Designing a minibinder against a Youngiibacter pyrophosphohydrolase

The target was guanosine-3',5'-bis(diphosphate) 3'-pyrophosphohydrolase from Youngiibacter, possibly just one domain of it. The site comprised its N-terminal segment and neighboring helices and loops, and the binder was an 87-residue, four-helix protein. All structures were models, and each change's effect on binding was computed rather than measured.

Target: MIVEIGKLRTLPELERAITLAAICHVGQVDLMGTPYILHPLRVMGGVATYDEKVAAALHDLVEDTDITLQDLKDLGFKEEIVSAVDALTKRDEEKYMDYVKRATEDPIAIRVKLSDLIDNLGKTEELPDDEVKDKRRKKYTKALKFVEDAISRSGK

Starting binder: SEEVARIIAAIDALLAEATNNANRKFLKKLKEMAELAKNPEEIEKVRQMLQTAEGALDTYDKTSGKGSPSIQKAKDIVFTELLKILQ

Predicted structure:
Amino acid sequence: MIVEIGKLRTLPELERAITLAAICHVGQVDLMGTPYILHPLRVMGGVATYDEKVAAALHDLVEDTDITLQDLKDLGFKEEIVSAVDALTKRDEEKYMDYVKRATEDPIAIRVKLSDLIDNLGKTEELPDDEVKDKRRKKYTKALKFVEDAISRSGK
Amino acid sequence: SEEVARIIAAIDALLAEATNNANRKFLKKLKEMAELAKNPEEIEKVRQMLQTAEGALDTYDKTSGKGSPSIQKAKDIVFTELLKILQ
């Protein structure tokens, strides 16, 4: 069984994504100290299609781990998945709302971003009532409205 | 903990043979997780992470209506062996 761990590419794409995310997020926690992997899994549960679930499981890997987009390609994730994860990865000099707009331009990423924002808003409400909570609520509420409007304009 | 040491040694053997950067990064993370399991204070966090990911695979399997061989393979590769160490 240990030999099979080195052959992630032999797994179907969704199982590969979940396994990669579960291991690569080890030791990471959210603002409440809860294992970070729970977030991508909840986001995955909030999307409909197989490709959306794959992208959701992976969506924070490039941002929050040392995994790169090239690593995803080398692990055999198809181009549509890699492009969606790219669209879901904020760049260092990118303003937050420019990033959100870019995420809405990818047909997989837009659905994942919607689920991501819903989860982030829910988790934000669990924080103590303070300045951090207020800033996060405002940021995610604005982004959520933008994504919902973008979905409506596309007729999806 | 003898099983943790055996797992780490197996991962190190795979790392020595790895020619792909993505596989090396994945194997290093597996090793980090196994190293965390040596510390009793971290075992519960590692166990919860593995059980949650395994639960996601189980939920997907039930929704598809079939016990998929590929889901059992993913469970065997990562979750069955690592959860044994933590039990």
């Amino acid at each position: 069984m240990i030999v099979e761990i080195g052959k992630l590419r032999t797994l179907p794409e969704l199982e590969r994504a979940i396994t990669l995310a579960a291991i690569c997020h080890v030791g990471q926690v959210d603002l409440m100290g809860t294992p970070y992997i729970l977030h991508p899994l909840r986001v995955m549960g909030g999307v409909a299609t197989y490709d959306e679930k794959v992208a959701a499981a992976l969506h924070d890997l490039v941002e929050d781990t040392d995994i790169t987009l090239q690593d995803l390609k080398d692990l055999g994730f198809k181009e549509e998945i890699v492009s969606a994860v790219d669209a879901l990865t904020k760049r260092d000099e990118e303003k937050y709302m420019d990033y959100v707009k870019r995420a809405t331009e990818d047909p997989i990423a837009i659905r994942v971003k919607l689920s991501d924002l819903i989860d982030n808003l829910g988790k934000t409400e669990e924080l103590p009532d303070d300045e951090v909570k207020d800033k996060r609520r405002k940021k995610y509420t604005k982004a959520l409205k933008f994504v919902e409007d973008a979905i409506s304009r596309s007729g999806k | 903990s003898e099983e943790v040491a055996r797992i780490i040694a197996a991962i190190d053997a795979l790392l020595a043979e790895a020619t792909n950067n993505a596989n090396r990064k994945f194997l290093k993370k597996l090793k980090e997780m196994a190293e965390l399991a040596k510390n009793p204070e971290e075992i519960e966090k590692v166990r919860q992470m593995l059980q949650t990911a395994e639960g996601a695979l189980d939920t997907y399997d039930k929704t598809s209506g079939k016990g998929s061989p590929s889901i059992q393979k993913a469970k065997d590769i990562v979750f069955t062996e690592l959860l044994k160490i933590l039990q």

Round 1. L57R replaced a leucine in binder helix 3 that packed on target I18. Predicted affinity was lower than for the starting design. No reliable pose emerged, perhaps because a charged side chain suited this nonpolar contact poorly.

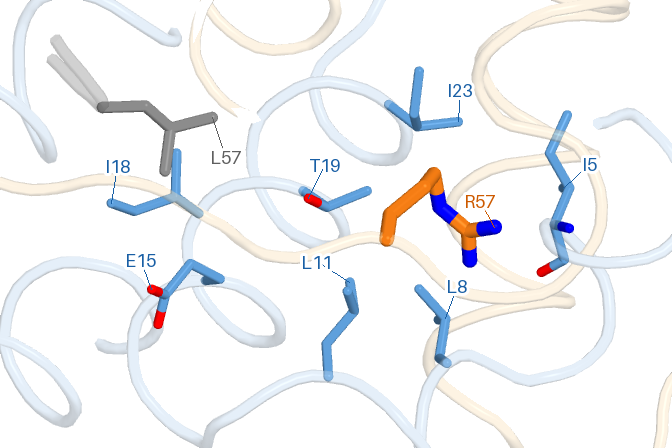
L57R overlaid on the earlier pose near target E15, I18 and T19, with the old side chain gray, the new one orange and target residues blue. In every panel, a dashed line is a polar contact in that particular model; some don't hold up in repeat predictions, and the text doesn't count them.

Round 2. L57P substituted proline for the same leucine against target I18. The result was a predicted loss, again without a dependable pose. Proline may have distorted the helix, and both replacements gave up leucine's hydrophobic packing.

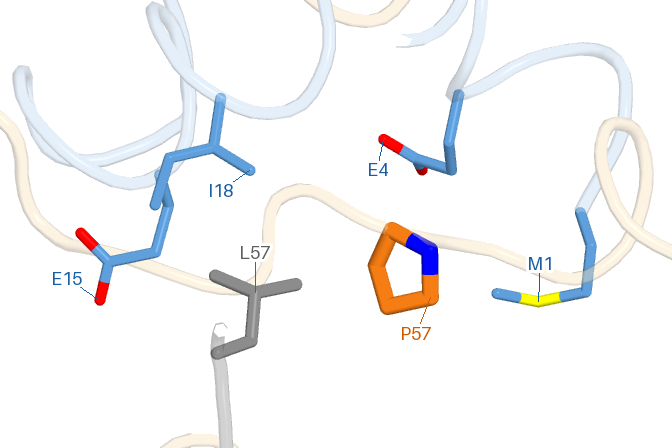
L57P overlaid on the earlier pose near target E15 and I18.

Round 3. N20R altered a binder loop residue that only grazed target D74. The variant was expected to be a weaker binder. It could not be placed confidently, so the cause was unclear, although repulsion from nearby target R9 was possible.

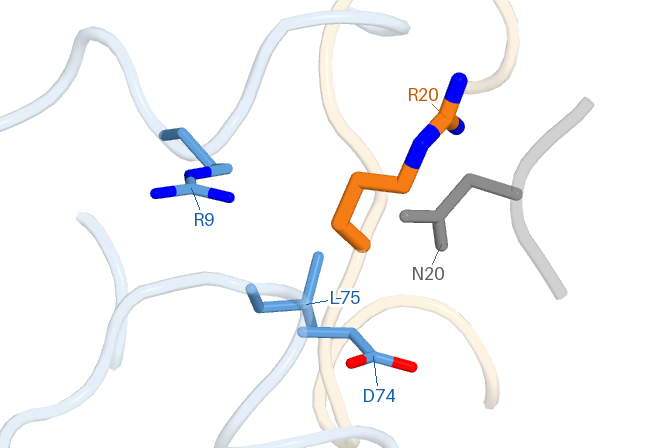
N20R overlaid on the earlier pose near target R9, D74 and L75.

Round 4. A10L enlarged a helix 1 residue resting on target I2. Predicted affinity was essentially unchanged, and the starting design was kept. Leucine reached no new partner, while binder K73 lost its contacts with target T10 and L11.

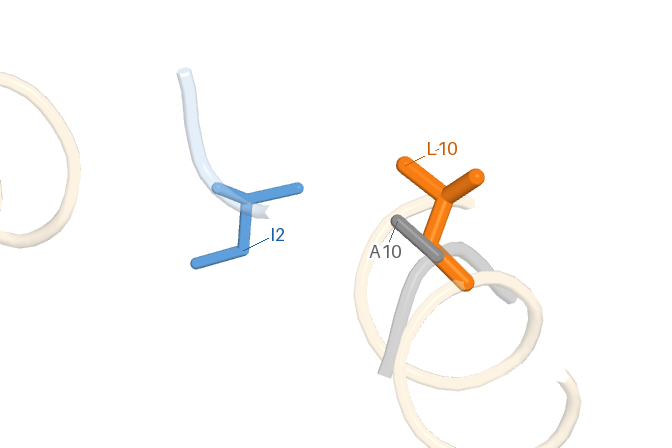
A10L beside target I2.

Round 5. L14Q changed a helix 1 leucine that packed on target I2 and V3. It brought a predicted gain and became the best design so far. Glutamine hydrogen-bonded to the backbone of those same residues, probably satisfying exposed polar groups that leucine could not.

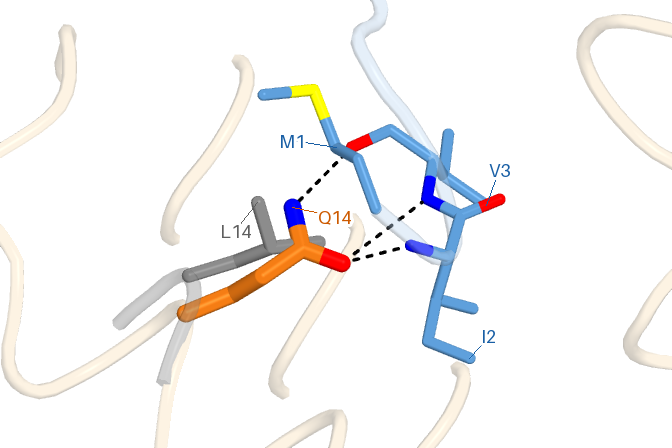
L14Q near target M1, I2 and V3, with the old binder overlaid on the new pose.

Round 6. I7Y replaced a helix 1 isoleucine that had no persistent target contact. Predicted affinity was much higher, and the change was carried forward. Tyrosine packed on target V3, and binder F79 gained contact with target I23. The longer side chain may have helped seat the target's N-terminal segment.

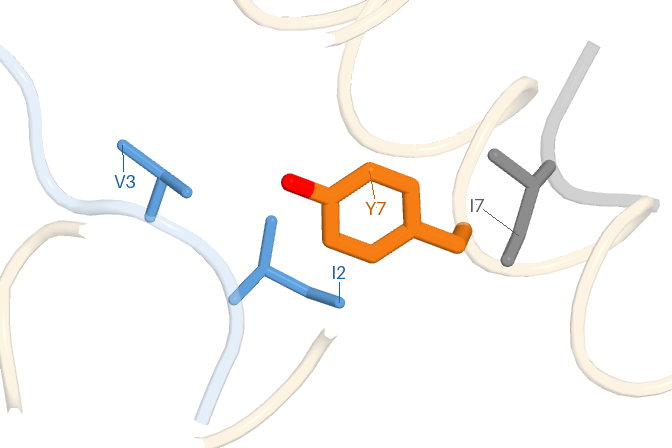
I7Y near target I2 and V3.

Round 7. N23D introduced a negative charge in helix 2, where asparagine lay against target I5. This variant was expected to be a stronger binder and was adopted. Aspartate kept that contact and formed a salt bridge with target R9, the likely source of the gain. The backbone of binder A22 also hydrogen-bonded to target D71.

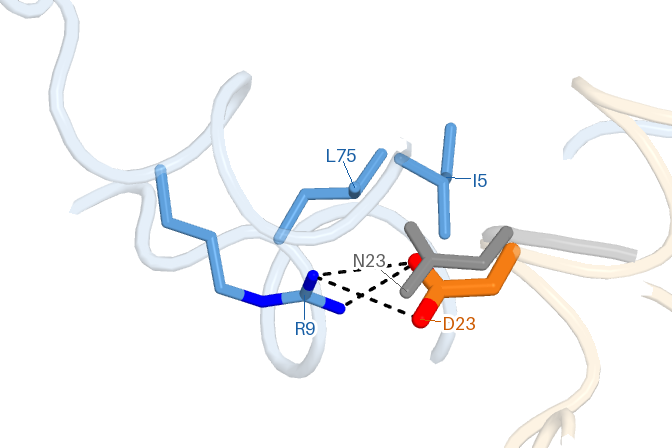
N23D near target I5, R9 and L75.

Round 8. D23L, K25M, A53Y and S70I were made together. In helix 2, D23 had paired with target R9, and K25 with target D71 and the D66 backbone. A53 in helix 3 had touched target A22, and S70 in helix 4 had hydrogen-bonded to target E15. A large predicted loss followed. The pose shifted, with L23 reaching target L75, M25 target C24, Y53 target I37 and I70 target I18. This packing apparently could not replace the lost salt bridges and hydrogen bonds, though no single change could be blamed.

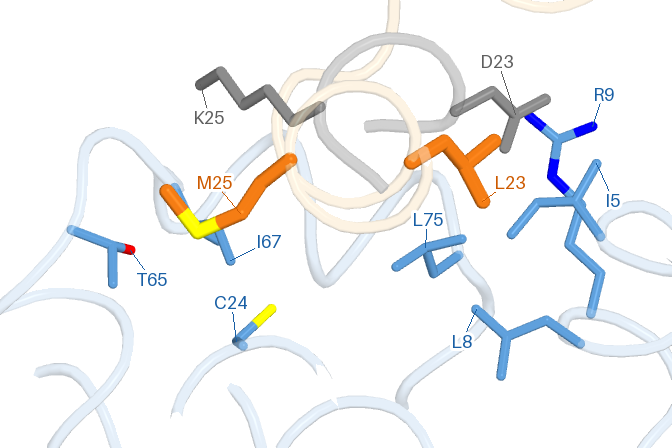
K25M and D23L near target I5, R9, C24, I67 and L75.

Round 9. T59I changed a helix 3 threonine at the fringe of target L41. Predicted binding stayed about level, and the round 7 design was retained. Isoleucine packed on L41, but losses elsewhere, including the hydrogen bond from binder S70 to target E15, may have offset this.

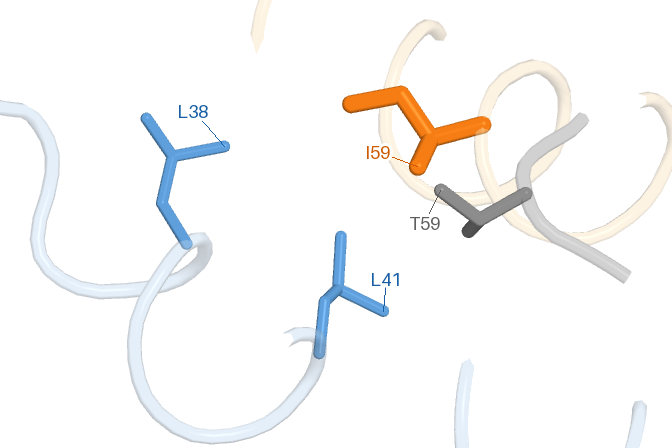
T59I near target L38 and L41.

Round 10. Y7P replaced the helix 1 tyrosine, which by then only brushed target I2 and V3. Predicted affinity was far lower. Proline made no lasting contact, the pose moved, and binder Q14 and D23 lost interactions with target I5. Disruption of helix 1 plausibly compounded the loss of the ring.

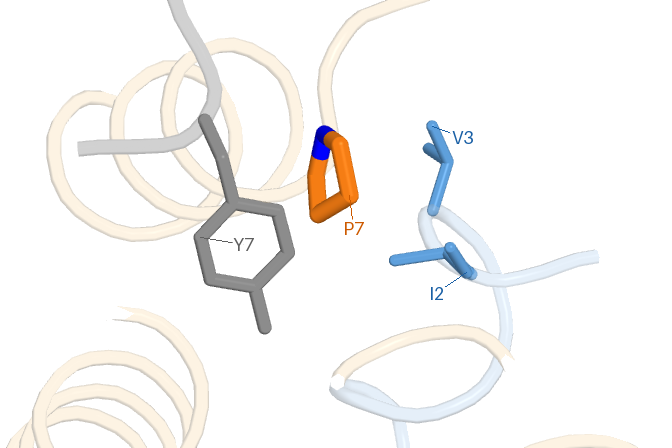
Y7P near target I2 and V3.

Round 11. F26V, M49K, I77L and E81P were combined. F26 in helix 2 had packed on target I5, L8, L20 and I23, and M49 in helix 3 on target V26. In helix 4, I77 had touched target K7 and L11, and E81 target M1. The set gave a predicted gain and became the best design so far. Binder V26 kept only target I5, K49 lay against target G27, L77 preserved its predecessor's contacts, and P81 covered target M1 and V3. Binder N20 gained a hydrogen bond to target R9. The smaller valine may have let the surfaces settle together, but no individual contribution was isolated.

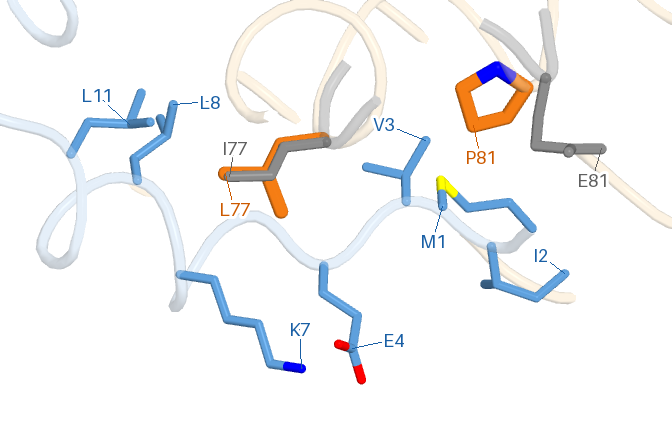
I77L and E81P near target M1, V3, K7 and L11.

Round 12. D23F, V26W, K29F and L77W introduced aromatic rings in helices 2 and 4. D23 had paired with target R9, binder V26 had touched target I5, K29 target I23 and V26, and L77 target K7 and L11. The variant was expected to be a much weaker binder. F23 reached target L75, W26 target I23, and W77 target E4 and L8, while F29 kept only target V26. Binder positions 20 and 23 both lost their bonds to target R9. Those losses, or crowding, could have been responsible.

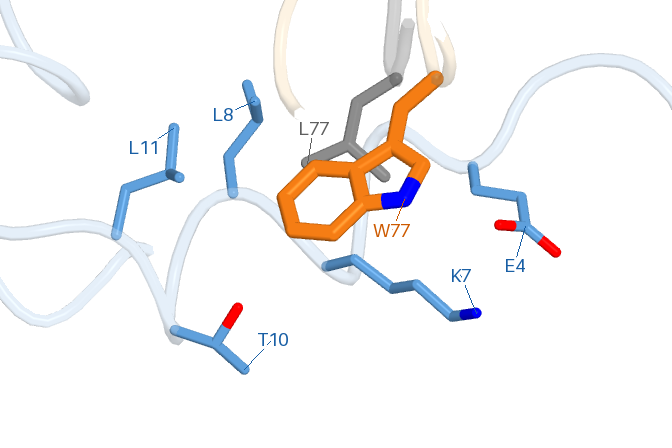
L77W near target E4, K7, L8 and L11.

Round 13. V78M lengthened a helix 4 residue packed on target T19 and I23. Predicted affinity hardly moved, so valine stayed. Methionine additionally reached target V3, a benefit perhaps cancelled by lost hydrogen bonds to target R9 and E15.

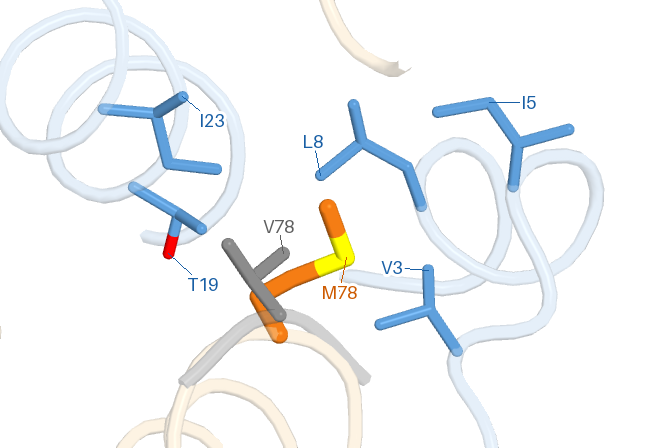
V78M near target V3, T19 and I23.

Round 14. K29R exchanged a helix 2 lysine lying across target I23 and V26. The outcome was a predicted loss. Arginine hydrogen-bonded to the backbone of target C24 and V26 but gave up lysine's packing, which may have been worth more.

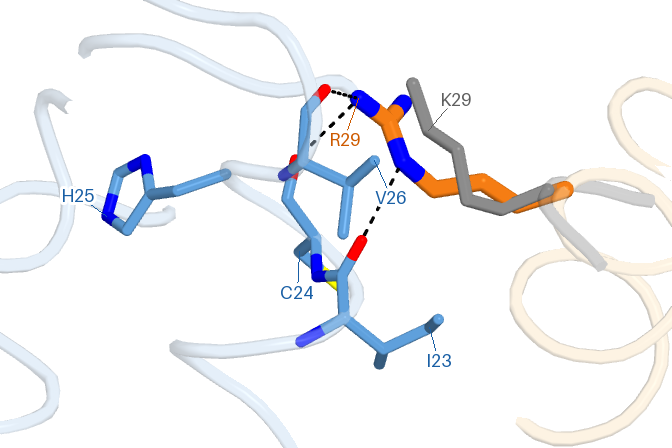
K29R near target I23, C24 and V26.

Round 15. Y60V shrank a helix 3 residue that covered target L14, E15, I18 and M44. Predicted binding was similar, and the change was not adopted. Valine touched only E15, while binder Q14 regained a hydrogen bond to the target I5 backbone. The contacts did not clearly explain why losing so much packing was tolerated.

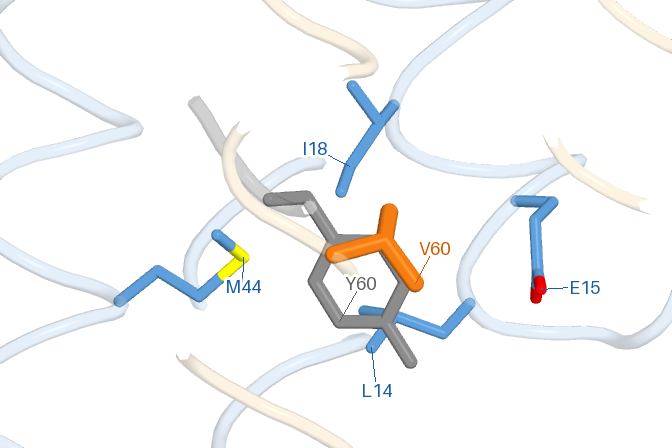
Y60V near target L14, E15, I18 and M44.

The best design overall came from round 11 and carried I7Y, L14Q, N23D, F26V, M49K, I77L and E81P. Its modelled interface was confident, and its predicted affinity was far higher than at the start.

Final binder: SEEVARYIAAIDAQLAEATNNADRKVLKKLKEMAELAKNPEEIEKVRQKLQTAEGALDTYDKTSGKGSPSIQKAKDLVFTPLLKILQ

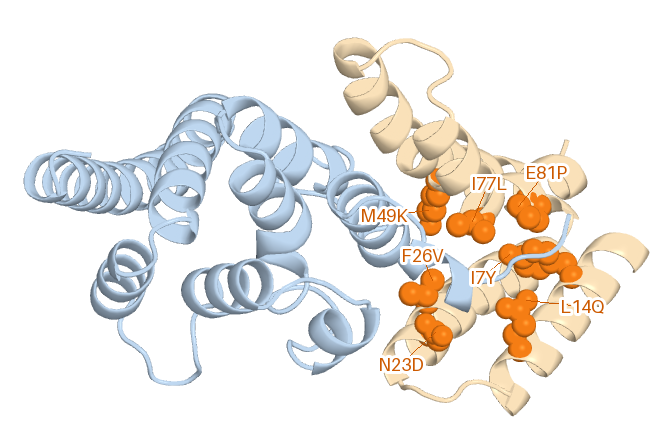
The final complex, with the target pale blue, the binder pale orange and side chains differing from the start as orange spheres.

The predictions favored nonpolar packing combined with well-placed polar partners. At the target's N-terminus, they favored a tyrosine at binder position 7 against V3 and a backbone-bonding glutamine at 14. Target R9 was best served by aspartate at binder position 23 and asparagine at 20. Target I18 suited leucine at 57, and target I23 and V26 suited lysine over arginine at 29. The final model also paired binder K25 with target D71 and binder S70 with target E15, and placed aliphatic binder residues 26, 77 and 78 against target I5, L11 and I23, respectively.

Extra hydrophobic bulk at binder positions 10, 59 and 78 brought no predicted benefit, and position 60 tolerated a smaller residue. The predictions disfavored proline at 7 or 57, although one at 81 was accommodated. They also disfavored arginine at 20, 29 or 57, and combined changes that traded salt bridges for hydrophobic contact.